# Tuning a nanobody against a FAR1 domain-containing protein

The starting design is a 125-residue nanobody that sets its CDR2 and CDR3 loops against a FAR1 domain-containing protein from *Linum tenue*. Every structure and outcome here comes from computational prediction, with nothing measured in an assay.

Target sequence: MPSDEAILGMVFDTLEGAELFYNAYAKQIGFSIRKRDSRQSRSGQMLMQKWVCSKEGYRQKKWINYAARIRKPRRLTRGGCEAMIRVNLDRDTEKWVVKSLVSAHNHKLVPSKYVHLLRSHREIKEGDEALIESLSTVGVSTRHITEICKEQHGGYQNMGFIPKDVENKVQAIRMNKIKGGDANTTIGYFEGRVQADSSFSFDYTLKEGNKLGNKL

Starting nanobody: QVQLVESGGGLVQTGGSLRLSCAASGRTPNLNTMGWFRQAPGKEREFVSSIFMPLGLPFYANSVKGRFTISRDNAKNTVYLQMNSLKAEDTAVYYCAAAASVGFFSLKPKSYDYWGQGTQVTVSS

Residues are numbered sequentially along each chain, not by an antibody scheme.

CDR2 offers mostly hydrophobic side chains to a largely helical patch. Its Phe52 lies against target Ala6, Met10 and Phe21, while Leu55, Leu57 and Phe59 line the target helix running from Leu20 to Gln28. In CDR3, Gly103 and Phe105 form backbone hydrogen bonds with a target strand at Val11, and Ser106 and Ser111 hydrogen-bond to target Asp13.

Each trial makes a set of swaps in the baseline, the best nanobody so far.

## Trial 1: Leu57Gly/Phe105Tyr/Ser111Arg

With Leu57Gly/Phe105Tyr/Ser111Arg, the modelled interaction gets much weaker. In the baseline, Leu57 covers target Phe21, Tyr25 and Gln28, Phe105 rests on target Phe12 and Gly17, and Ser111 bonds to target Asp13. The variant has no reliable pose. Glycine probably leaves a hydrophobic gap, though the new hydroxyl or the bulky arginine could also hurt.

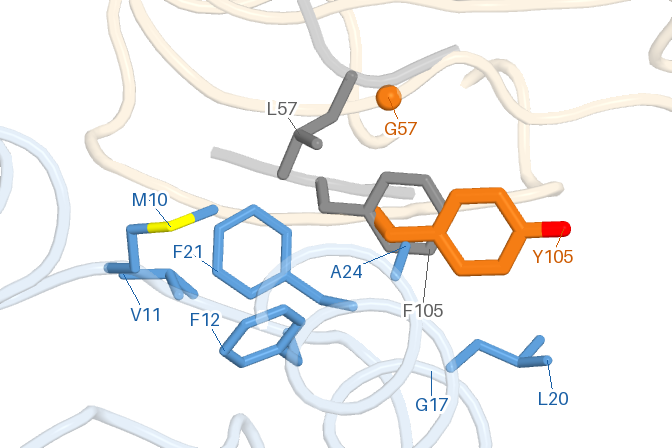
Phe105Tyr and Leu57Gly are overlaid on the earlier pose near target Phe12, Gly17 and Phe21, with old side chains gray, new ones orange and target residues blue. Dashes in these pictures mark polar contacts in a single prediction; only those that persist from model to model count as bonds in the text.

## Trial 2: Phe52Tyr/Ala100Thr/Phe104Leu

Phe52Tyr/Ala100Thr/Phe104Leu is predicted to diminish binding sharply. The swaps alter the ring facing target Ala6, Met10 and Phe21 and remove the ring on target Val11, while Ala100 has no stable contact to lose. The variant cannot be placed with confidence, so the contacts do not identify a culprit.

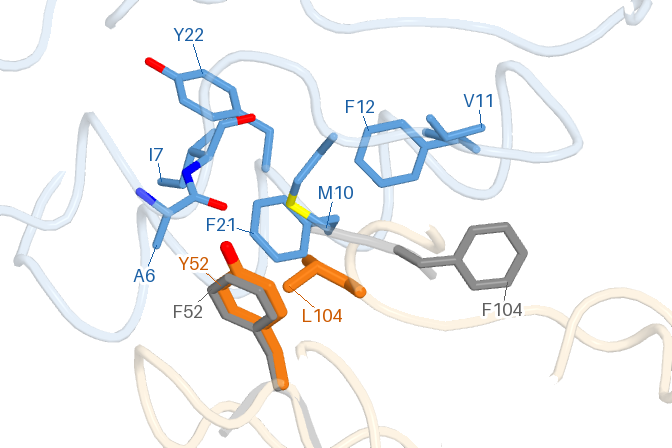
Phe104Leu and Phe52Tyr are laid onto the earlier pose beside target Ala6, Met10, Val11 and Phe21.

## Trial 3: Phe52Tyr/Gly103Lys

Phe52Tyr/Gly103Lys improves predicted binding and becomes the baseline. Tyr52 keeps the old ring's packing and adds a hydrogen bond to the backbone of target Ala6. Lys103 retains the backbone pairing with target Val11, lies along Met10 and bonds to the backbone of Glu5 and Leu8.

Lysine plausibly suits this spot because its hydrocarbon stem can cover methionine while its amine reaches exposed carbonyls. Neither swap can be credited alone, but Tyr52 now looks an unlikely cause of the loss in trial 2.

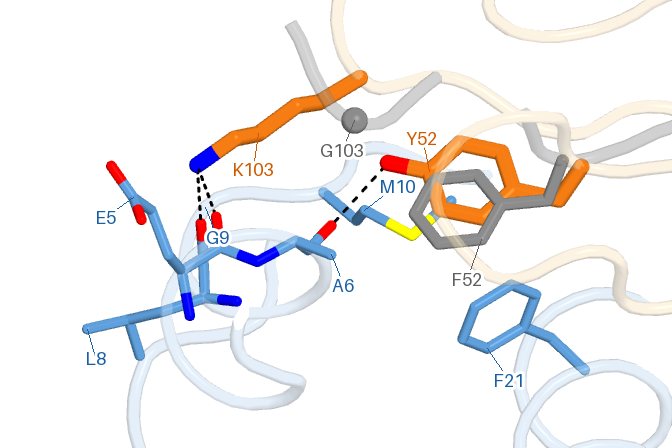
Gly103Lys and Phe52Tyr appear with target Glu5, Ala6, Leu8, Met10 and Phe21.

## Trial 4: Tyr52Trp/Pro54Gly

After Tyr52Trp/Pro54Gly, predicted binding is essentially unchanged, so the baseline stays. Trp52 covers the same target Ala6, Met10 and Phe21 without tyrosine's hydrogen bond, and binder Lys103 picks up a bond to the Ala6 backbone. Pro54 only grazes target Met1 and Ala6, so glycine gives up little. Position 52 seems to have room for a larger ring.

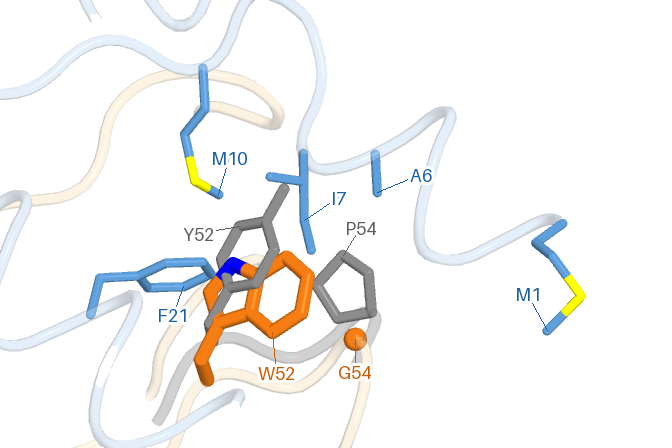
Tyr52Trp and Pro54Gly are shown with target Met1, Ala6, Met10 and Phe21.

## Trial 5: Phe59Lys/Phe105Ile

Phe59Lys/Phe105Ile makes a far poorer predicted binder. Both baseline rings touch target Leu20 and Phe21, with Phe59 also reaching Ala24 and Phe105 reaching Phe12 and Gly17. No dependable pose emerges for the variant. A charge on this oily surface is probably costly, and branched isoleucine may not fill the space of a flat ring.

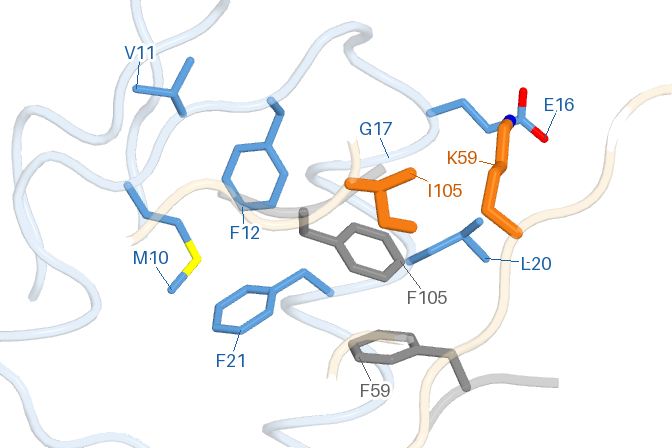
Phe105Ile and Phe59Lys are drawn beside target Phe12, Gly17, Leu20 and Phe21.

## Trial 6: Pro54Lys/Leu55Asp/Phe59Leu

Pro54Lys/Leu55Asp/Phe59Leu greatly reduces predicted binding. Baseline Leu55 nestles against target Ala6 and Ile7, nonpolar neighbours that offer an aspartate little in return for shedding its water. That is a plausible cause, but the pose is uncertain, and the variant also adds a charge at 54 and loses the Phe59 ring from the target helix.

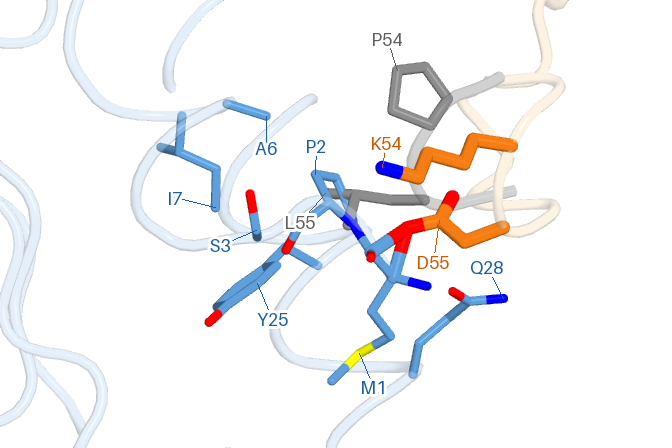
Leu55Asp and Pro54Lys appear near target Met1, Ala6, Ile7 and Gln28.

## Trial 7: Phe59Tyr/Phe104Gln

The modelled interaction holds about steady with Phe59Tyr/Phe104Gln, and neither swap is kept. Tyr59 stays on target Leu20 but loses Phe21 and Ala24. Gln104 keeps target Val11 and loses Asp13, while binder Val102 gains a contact with Val11 that may compensate. A ring is apparently not essential at 104.

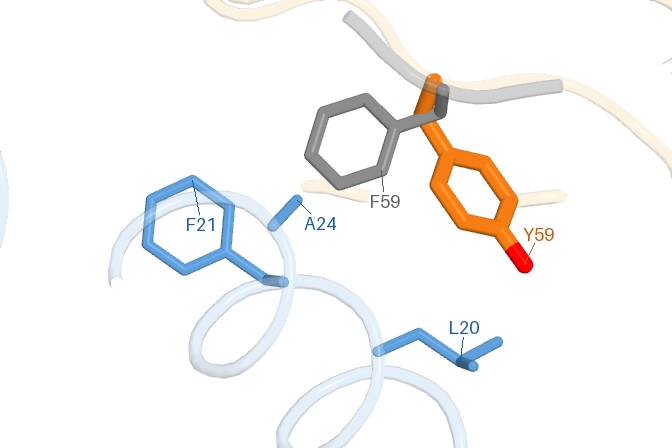
Phe59Tyr is shown with target Leu20, Phe21 and Ala24.

## Trial 8: Met34Val/Phe104Leu

With Met34Val/Phe104Leu, predicted binding falls steeply. Met34 in CDR1 has no lasting target contact, whereas Phe104 lies over target Val11 and Asp13. The variant gives no trustworthy pose.

Leu104 has now appeared in two large losses, which makes it a suspect. Since glutamine is tolerated there, leucine's branched shape may matter more than the missing ring. Val34 could also disturb the nanobody's own core.

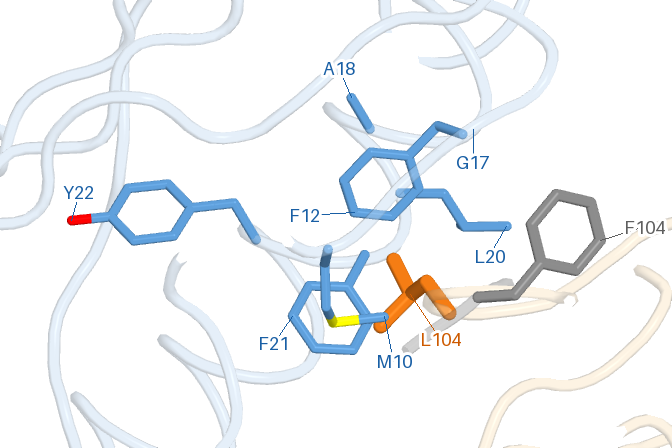
Phe104Leu is superimposed on the earlier pose, with target Met10, Phe12 and Phe21 among the residues drawn.

## Trial 9: Asn30Ser/Val102Pro/Phe104Tyr

Asn30Ser/Val102Pro/Phe104Tyr is predicted to boost binding, and all three swaps enter the baseline. Tyr104 preserves the packing on target Val11 and Asp13 and adds a hydrogen bond to Asp13, whose carboxylate is a natural partner for a hydroxyl. Binder Ser111 loses its own bond to that residue.

Positions 30 and 102 make no stable target contact before or after. Tyrosine is thus the most visible explanation, although proline might help by stiffening CDR3.

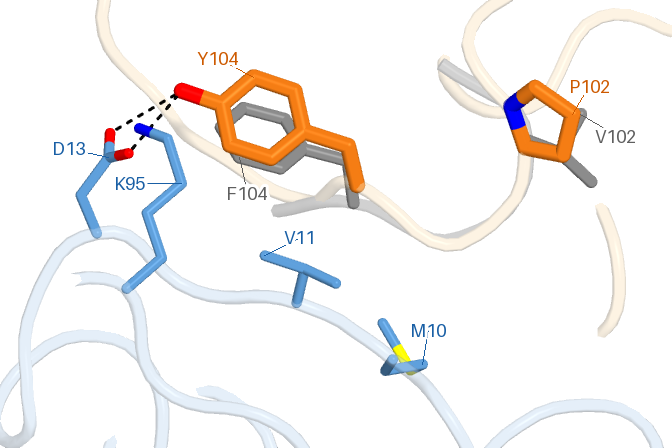
Phe104Tyr and Val102Pro are pictured with target Met10, Val11, Asp13 and Lys95.

## Trial 10: Tyr52Glu/Lys103Leu

Tyr52Glu/Lys103Leu leaves the modelled interaction far weaker. With no reliable new pose, the explanation rests on the old contacts. Glutamate puts a charge where a ring covers target Met10 and Phe21, and leucine has no amine to bond with the backbone of target Glu5 and Leu8. Either change could account for the drop.

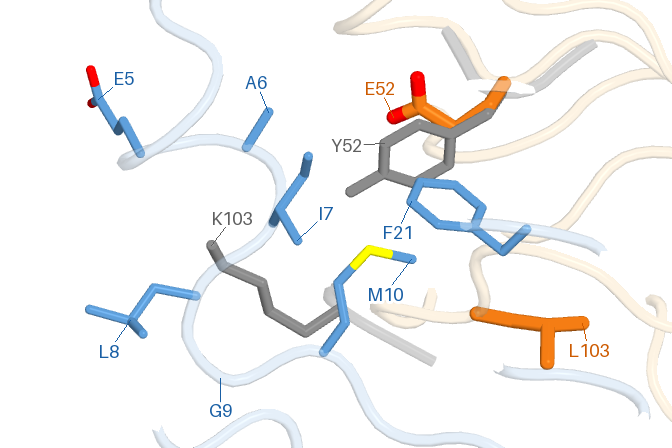
Lys103Leu and Tyr52Glu are set onto the earlier pose near target Glu5, Leu8, Met10 and Phe21.

## Trial 11: Tyr52Asn/Leu55Ala/Gly56Val

The Tyr52Asn/Leu55Ala/Gly56Val variant is a much poorer predicted binder. Its placement is unresolved, but the smaller side chains probably uncover target Met10 and Phe21 beneath Tyr52, and Ala6, Ile7 and Tyr25 beneath Leu55. Valine may also strain the loop at Gly56, whose backbone bonds to target Gln28.

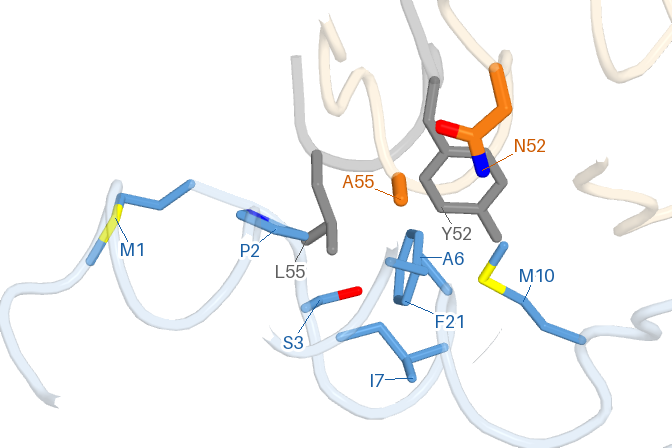
Leu55Ala and Tyr52Asn appear with target Ala6, Ile7, Met10 and Phe21.

## Trial 12: Thr33Ser/Ser101Gln

Thr33Ser/Ser101Gln leaves predicted binding about the same and is not carried forward. Neither position, in CDR1 and CDR3 respectively, engages the target consistently with either side chain, which likely explains the indifference. Binder Leu55 slips off target Tyr25 at no evident cost.

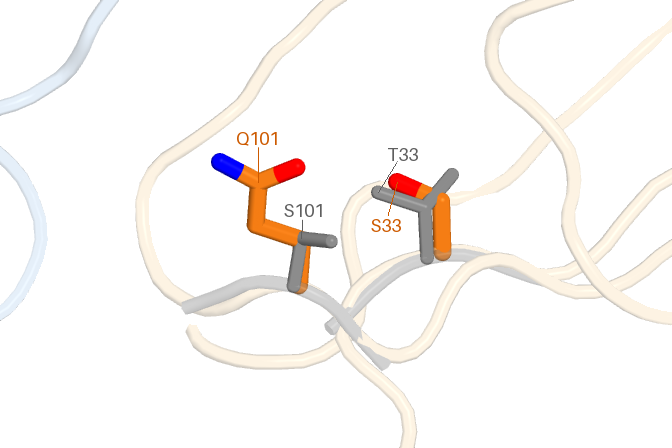
Thr33Ser and Ser101Gln are shown with no target residue close enough to draw.

## Trial 13: Pro58Leu/Lys108Ala/Tyr112Phe

With Pro58Leu/Lys108Ala/Tyr112Phe, the modelled interaction is about as strong as before, and the baseline stands. Residue 58 only brushes the target helix as proline or leucine, and 108 and 112 have no firm contacts. Elsewhere, binder Lys65 gains a salt bridge to target Glu123, while Tyr52 loses its bond to target Ala6. These shifts may cancel, or may simply matter little.

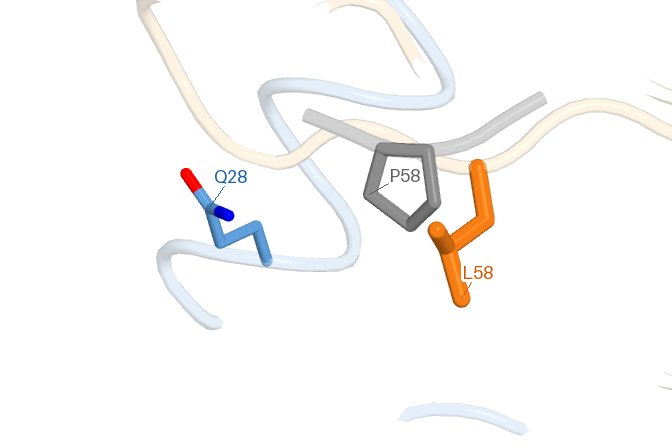
Pro58Leu is drawn beside target Gln28.

## Trial 14: Tyr52Asn/Leu55Tyr/Leu57Phe

Tyr52Asn/Leu55Tyr/Leu57Phe is predicted to diminish binding severely. Asparagine again removes the ring over target Met10 and Phe21, and larger rings replace the leucines that meet target Tyr25. No convincing pose results. The repeated loss with Asn52 suggests that its position needs an aromatic, though crowding at 55 or 57 may contribute.

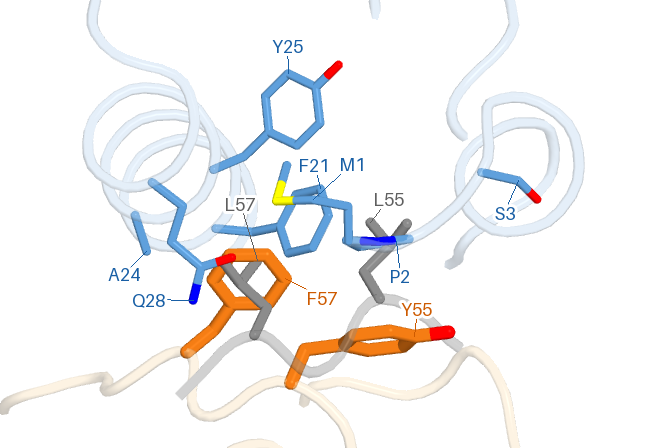
Leu57Phe and Leu55Tyr are pictured near target Phe21, Ala24, Tyr25 and Gln28.

## Trial 15: Leu55Tyr/Gly56Asp/Ser106Thr

Under Leu55Tyr/Gly56Asp/Ser106Thr, predicted binding is reduced. Tyr55 keeps leucine's partners and adds packing on target Pro2 and a bond to the backbone of target Ser3. Thr106 preserves the bond to target Asp13. Asp56, however, loses glycine's backbone bond to target Gln28, which now bonds to the backbone of Tyr55, and binder Phe105 leaves target Met10.

The contacts alone do not explain the decline. The loop may prefer glycine's flexibility, or it may pay a price for accommodating tyrosine.

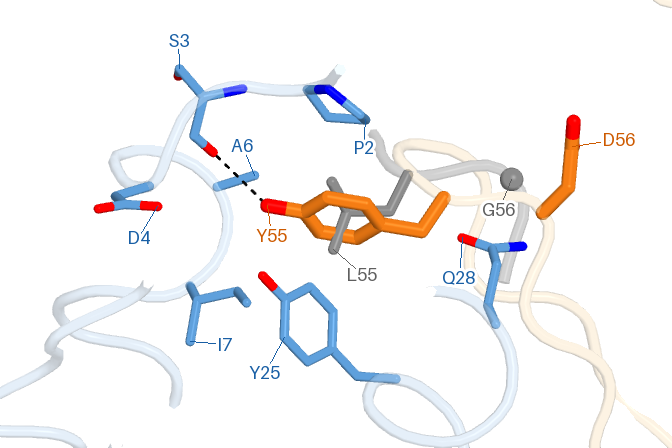
Leu55Tyr and Gly56Asp appear with target Pro2, Ser3, Tyr25 and Gln28.

## Trial 16: Met53Val/Tyr112Phe

Met53Val/Tyr112Phe yields a comparable predicted binder and is not adopted. Neither position holds a target contact before or after, and the rest of the interface is unchanged. Although it neighbours binder Tyr52, residue 53 seems to contribute little directly.

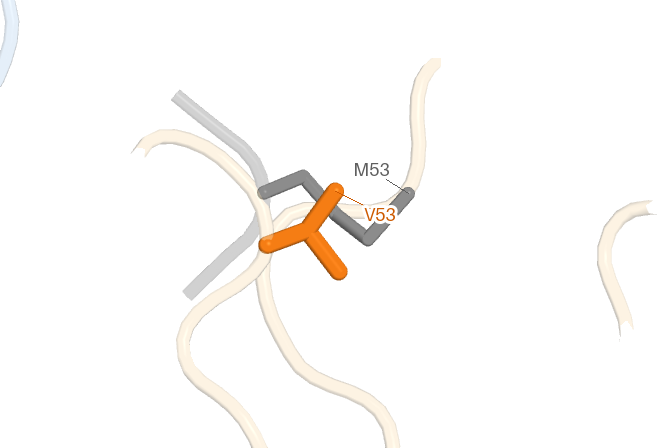
Met53Val is shown without target residues, as none lies near enough.

## Trial 17: Pro29Phe/Ala100Thr

Predicted binding is effectively unchanged by Pro29Phe/Ala100Thr, so the baseline is retained. Neither the old nor the new side chains settle against the target. Since Thr100 is tolerated here and Tyr52 is part of the baseline, Leu104 becomes the likeliest cause of the loss in trial 2.

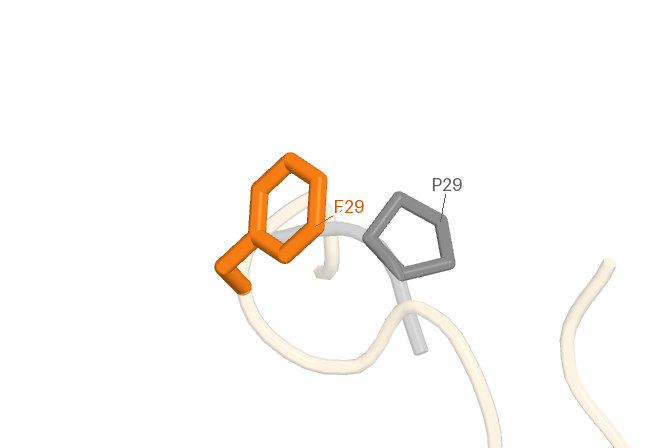
Pro29Phe is shown with the old binder laid onto the new pose and no target residue within drawing range.

## The final design

The best design overall comes from trial 9 and carries Asn30Ser/Phe52Tyr/Val102Pro/Gly103Lys/Phe104Tyr. It is a far better predicted binder than the start, and its interface is modelled with confidence.

Final nanobody: QVQLVESGGGLVQTGGSLRLSCAASGRTPSLNTMGWFRQAPGKEREFVSSIYMPLGLPFYANSVKGRFTISRDNAKNTVYLQMNSLKAEDTAVYYCAAAASPKYFSLKPKSYDYWGQGTQVTVSS

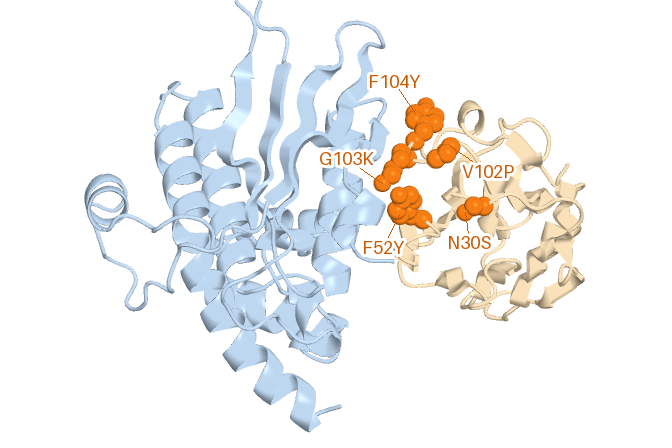
The whole final complex has the target in pale blue, the binder in pale orange and the side chains that differ from the start as orange spheres.

## What this target wants from a binder

On the helical patch, the predictions favor hydrophobic cover. That means an aromatic at binder position 52 over target Met10 and Phe21, leucines at 55 and 57, and phenylalanine or tyrosine at 59 against target Leu20. Glycine is the safest choice at 56, beside target Gln28.

Along the strand, they favor backbone pairing with target Val11 through binder positions 103 and 105, supported by side chains that combine packing with hydrogen bonding. Lys103 reaches the backbone of target Glu5 and Leu8, and Tyr104 joins Ser106 in bonding to target Asp13. Phe105 supplies a ring against target Met10, Phe12 and Phe21.

The predictions disfavor glutamate or asparagine at 52, aspartate at 55 or 56, lysine at 59, shrinking the CDR2 leucines, leucine at 103 or 104, and replacing Phe105. Each warning is an inference, because the swaps come in groups. Changes at positions without stable target contacts, such as 29, 33, 53 and 112, mostly leave predicted binding where it is.